The binder covered a mostly helical, largely hydrophobic surface of a HAD-IB family hydrolase from Sphingomonadales. The binder itself was a 68-residue minibinder that met this surface with its second helix. Every structure and binding outcome here came from computation, not experiment.

Target sequence: MHLAIYDMDRTITIRGTFTPFLLFAARRRAPWRLVALPLWLLAMACHKAGLIARKPLKQYGIRLLVGRTIPAGTAHDLAARYAAHVMARNVQPGALAAITQDRVKGRMLVMATAAPDFYARTIGAALGFDAVIATRHAAAADGGVSHRIVGENCYGAHKLVMIRDWLAATGHAPHTVRFYSDDLSDAPTLDWADVAFVVNPDARLSQAAALRGWQTLVFR

Starting binder: VEIFEKLDSMLDEDYDSLPLETWFFLYFFFEGILLFFELVLGPDHPKTIQYREYFEKFEKRYEKFKAQ

At one end of the interface, binder F24, F25 and F28 gathered around target W32. Farther along, binder L35, F36 and L39 lay against target Y60, and binder E31 formed a salt bridge with target R63. Each variant was made from, and compared with, the best design so far, called the template.

## F25V+F36A

Introducing F25V+F36A left predicted affinity about unchanged, and the starting design remained the template. Binder V25 touched target V35 instead of W32, while binder A36 kept target Y60 but gave up L42, A43 and C46. Losing both rings cost little, which suggested that neither was essential.

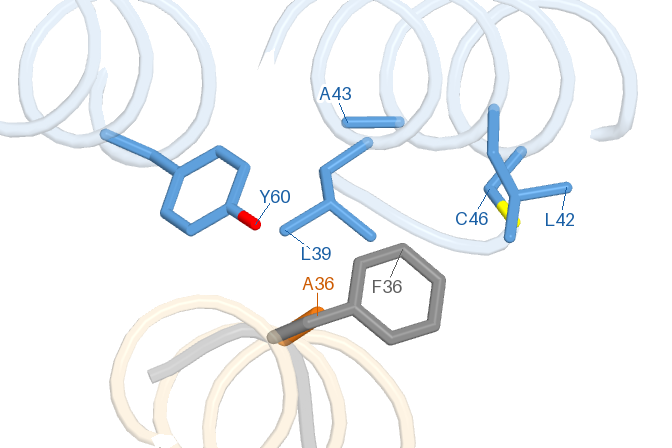
F36A beside target L39, L42, A43, C46 and Y60, with the old side chain gray, the new one orange and the target blue. Here and below, any dashes link polar atoms that lie close in one sampled model; the text counts only contacts that most of the models share.

## F25Y+L39I

Predicted affinity increased following F25Y+L39I, and this variant became the template. Binder Y25 still rested on target W32, now with an added hydroxyl, and I39 kept the leucine's contacts with target I52, P56 and Y60. These unchanged contacts did not explain the gain.

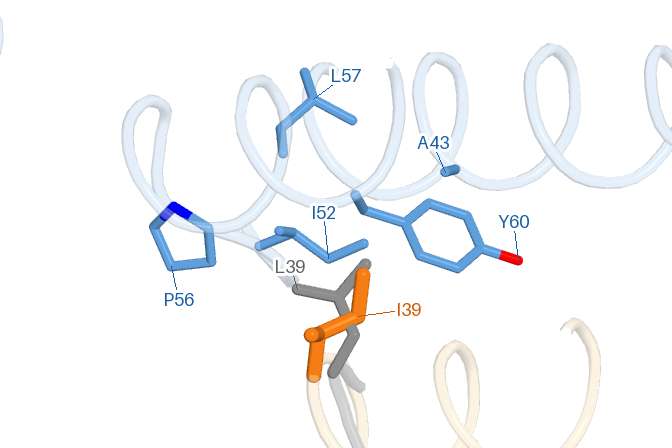
Binder change L39I near target I52, P56 and Y60.

## D8L+F28Y

Variant D8L+F28Y was expected to bind more loosely than the template. Binder position 8 made no lasting target contact in either form. Y28 retained target W32, R33, V35, A36 and L64 and added a hydrogen bond to the L64 backbone, which may not have repaid the cost of stripping water from the hydroxyl.

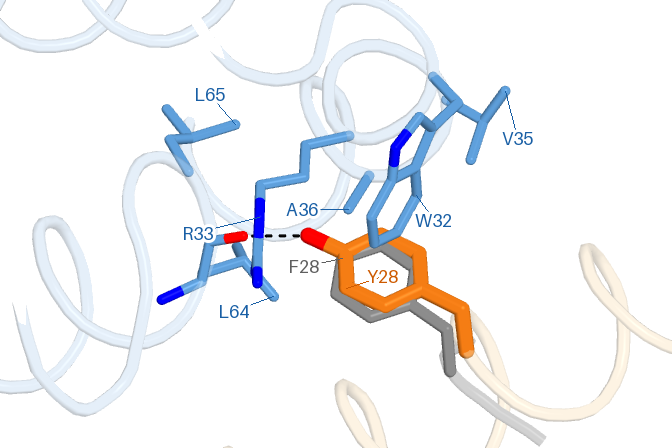
F28Y among target W32, R33, V35, A36, L64 and L65.

## Y25F+V40W

The computed effect of Y25F+V40W was unfavorable for binding. Binder F25 stayed on target W32, W40 reached target L51 as well as I52, and binder F36 also gained I52. The added contacts may have been outweighed by awkward bulk at position 40 or the missing hydroxyl at 25.

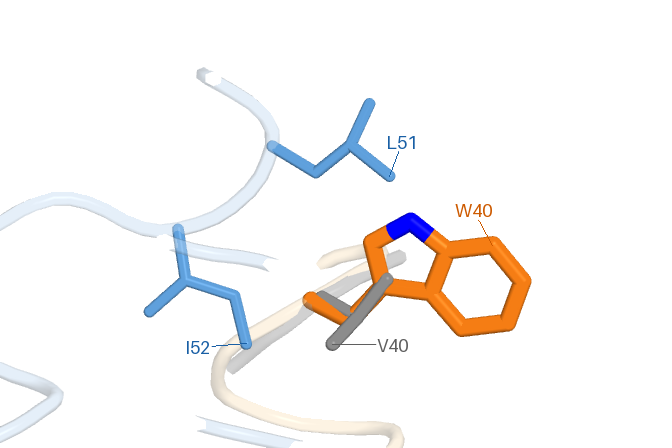
V40W beside target L51 and I52.

## F36L+I39L

Introducing F36L+I39L increased predicted affinity, and both changes were carried forward. Binder L36 held target L42, A43 and Y60 but released C46, while the restored binder L39 kept target I52 and Y60 without P56. Binder V40 gained target C46 and L51, so the smaller residue at 36 may have let this end of the helix settle more closely.

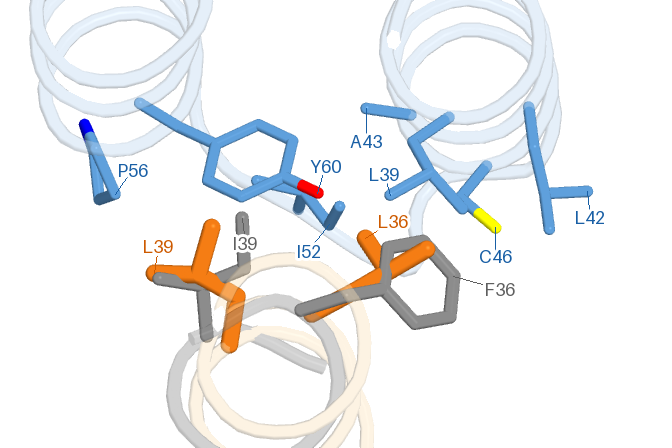
F36L and I39L with target L42, A43, C46, I52, P56 and Y60.

## Y25R+L36M

Modelled affinity fell sharply following Y25R+L36M. Binder R25 only grazed target W32, where tyrosine had packed, and binder F29 lost target A36. M36 kept the leucine's partners, so weaker packing on W32 was a plausible cause, although the more flexible methionine could have contributed.

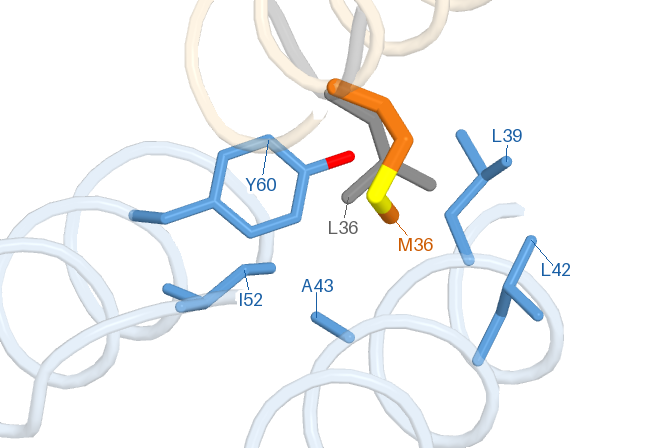
L36M facing target L39, L42, A43, I52 and Y60.

## D8L+L36F

Variant D8L+L36F was predicted to bind far more loosely than the template. Binder position 8 again had no stable partner on the target. F36 reclaimed target C46 and binder L39 regained target P56, but binder V40 lost C46 and L51, as though the ring had displaced it.

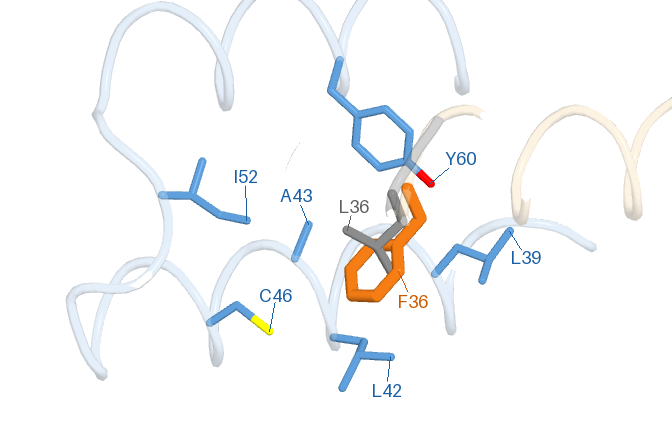
L36F near target L42, A43, C46 and Y60.

## L35D+L36F

The predicted effect of L35D+L36F was strongly unfavorable for binding. Binder D35 stayed against target Y60 and R63 and formed a salt bridge with R63, but binder E31 lost its own. One ion pair thus replaced another, at the likely cost of placing a charge against Y60. F36 again reached target C46, and binder V40 lost target L51.

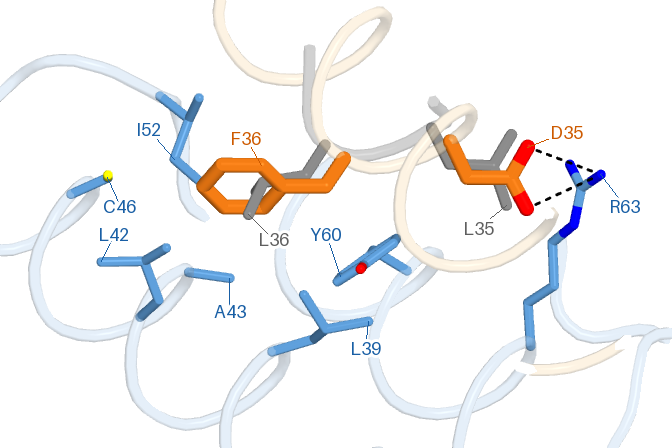
L35D and L36F with target L42, A43, C46, Y60 and R63.

## V1M+F65K

Introducing V1M+F65K greatly increased predicted affinity, giving a new template. Neither binder position, one at the amino terminus and the other in the third helix, made steady contact with the target before or after. The contacts therefore offered no explanation, though an indirect effect on the binder's fold was possible.

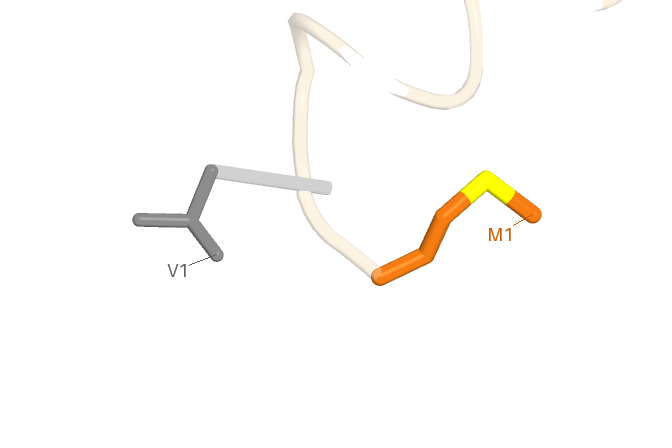
V1M, with the old binder laid onto the new pose and no target residue near enough to draw.

## I33W+L39H

Computed affinity dropped steeply following I33W+L39H. Binder W33 kept target L39 and added L42, while H39 kept target I52 and Y60 and added P56. However, binder F29 lost target A36, and binder V40 lost target I52. The bulky indole may have unsettled nearby packing, and the polar histidine may have suited its hydrophobic surroundings poorly.

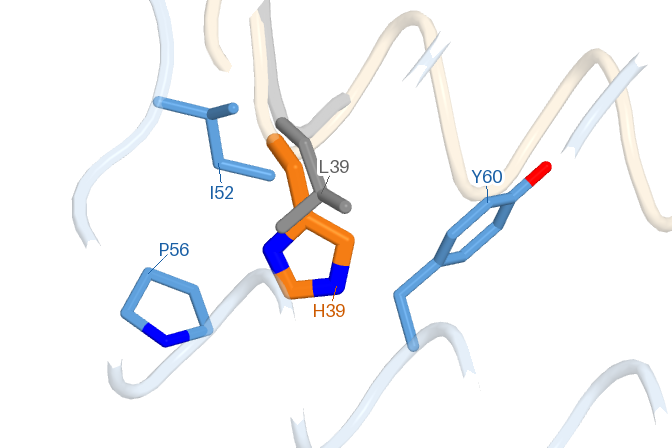
Binder change L39H beside target I52, P56 and Y60.

## F24V+F28D

Variant F24V+F28D was expected to bind much more weakly than the template. Binder V24 scarcely reached target W32. D28 exchanged broad packing across target W32, R33, V35, A36 and L64 for a hydrogen bond to W32 and a salt bridge with R33, and binder E31 gained a bridge to target R68. These polar links apparently could not replace the two rings.

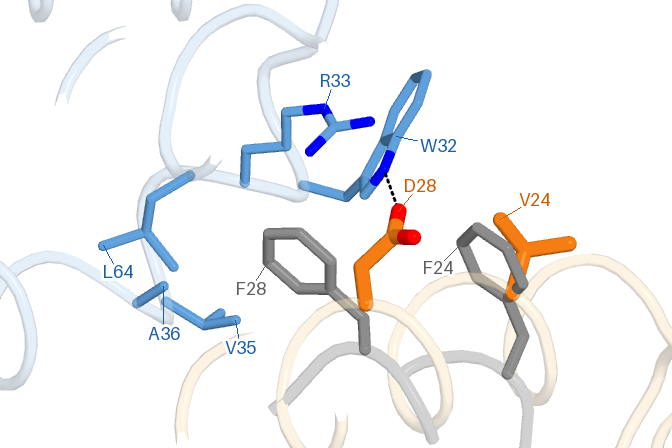
F24V and F28D around target W32, R33, V35, A36 and L64.

## Y25I+L36I

The modelled effect of Y25I+L36I was unfavorable for binding. Binder I25 touched target V35 as well as W32, and I36 traded target A43 for target L39 while keeping L42 and Y60. Both new residues were hydrophobic, so the loss may have reflected side-chain shape or removal of the tyrosine hydroxyl.

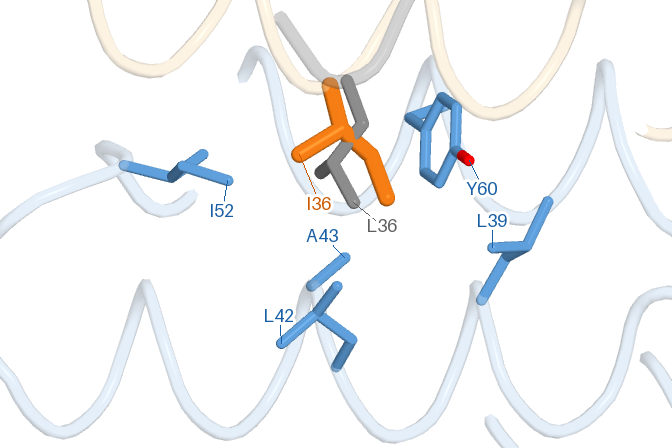
L36I facing target L39, L42, A43, I52 and Y60.

## F28Y+L36F

Introducing F28Y+L36F decreased predicted affinity. Binder Y28 held only target W32 and R33, this time without the hydrogen bond to L64. F36 once more took up target C46 as binder V40 lost C46 and L51. Either disturbance could have accounted for the decline.

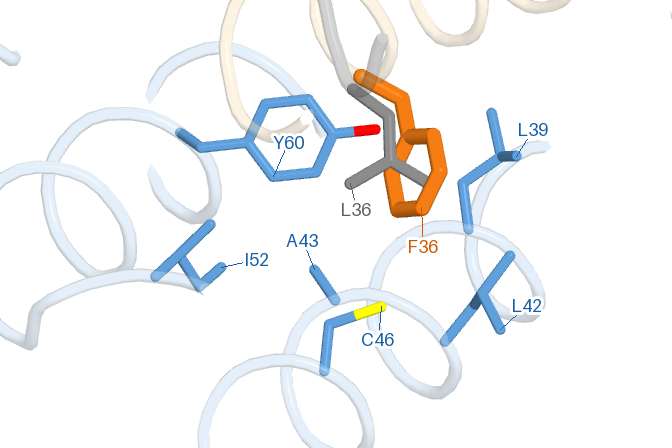
L36F among target L42, A43, C46, I52 and Y60.

## L36F+Y54F

Predicted affinity decreased greatly following L36F+Y54F. Binder position 54, in the third helix, had no persistent target contact with either ring. F36 added target C46 and binder L39 added target P56, while binder V40 lost target L51. This echoed the other returns to F36, although an indirect effect of Y54F could not be excluded.

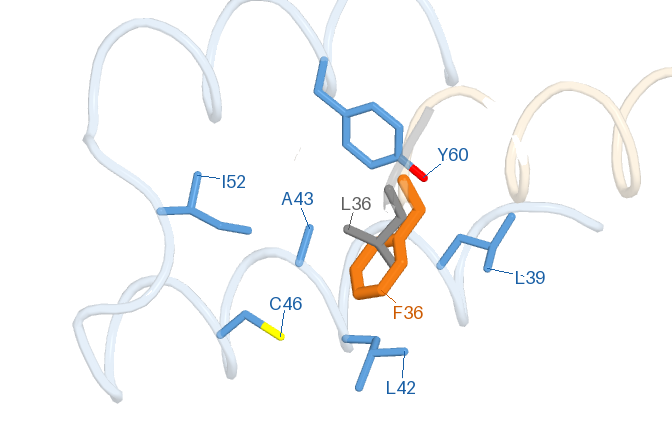
L36F beside target L39, L42, A43, C46 and Y60.

## L35V+L39V

Variant L35V+L39V was predicted to bind less tightly than the template. Binder V35 kept target Y60 and R63, but V39 lost Y60 and retained only I52, and binder V40 lost target L51. Valine, one carbon shorter than leucine, probably lacked the reach to span this surface.

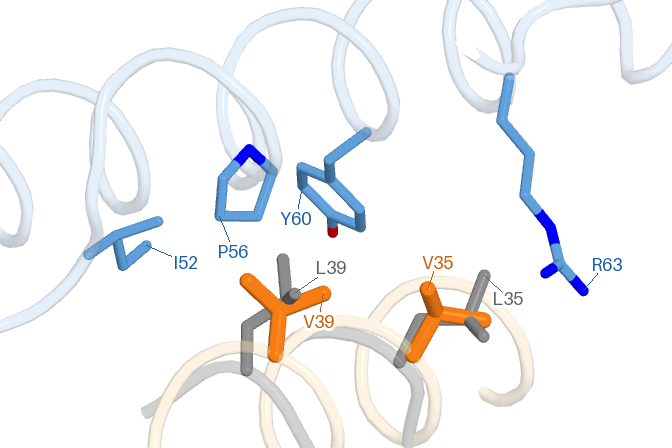
Binder changes L35V and L39V near target I52, P56, Y60 and R63.

## The best design and the target's preferences

The best design was the template established by V1M+F65K, and it differed from the start by V1M+F25Y+F36L+F65K. Its predicted binding was far better than that of the starting binder, and its interface was modelled with confidence.

Final binder: MEIFEKLDSMLDEDYDSLPLETWFYLYFFFEGILLLFELVLGPDHPKTIQYREYFEKFEKRYEKKKAQ

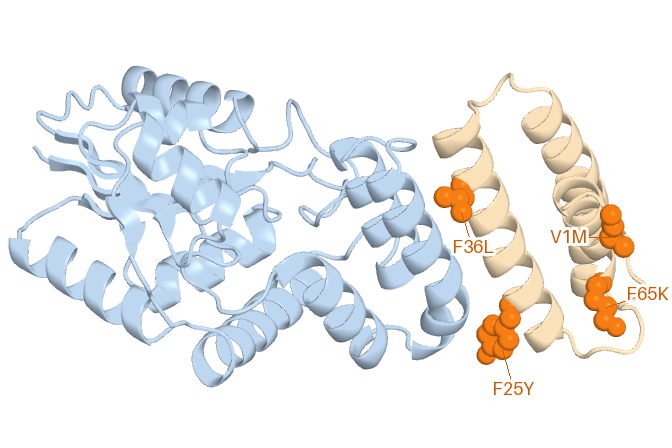
The whole final complex, with the target pale blue, the binder pale orange and the side chains that differ from the start as orange spheres.

The predictions favored a closely fitted hydrophobic face on the binder's second helix. Around target W32 they favored aromatic rings, namely binder F24, Y25 and F28, with binder F29 and I33 covering target L39. Around target Y60 they favored leucines at binder positions 35, 36 and 39, followed by a compact V40 against target C46, L51 and I52. The salt bridge from binder E31 to target R63 and the backbone hydrogen bond from binder G32 to target Y60 completed the interface, though neither position was varied. Away from the interface, binder M1 and K65 were favored as a pair.

The predictions disfavored variants that put charge at binder positions 25, 28 or 35, tyrosine at 28, tryptophan at 33 or 40, or histidine or valine at 39, and every variant that restored phenylalanine at 36. Because all changes came in pairs, these preferences remained inferences for any single position. Added contacts or polar links often accompanied weaker predicted binding, particularly when neighboring hydrophobic packing was lost.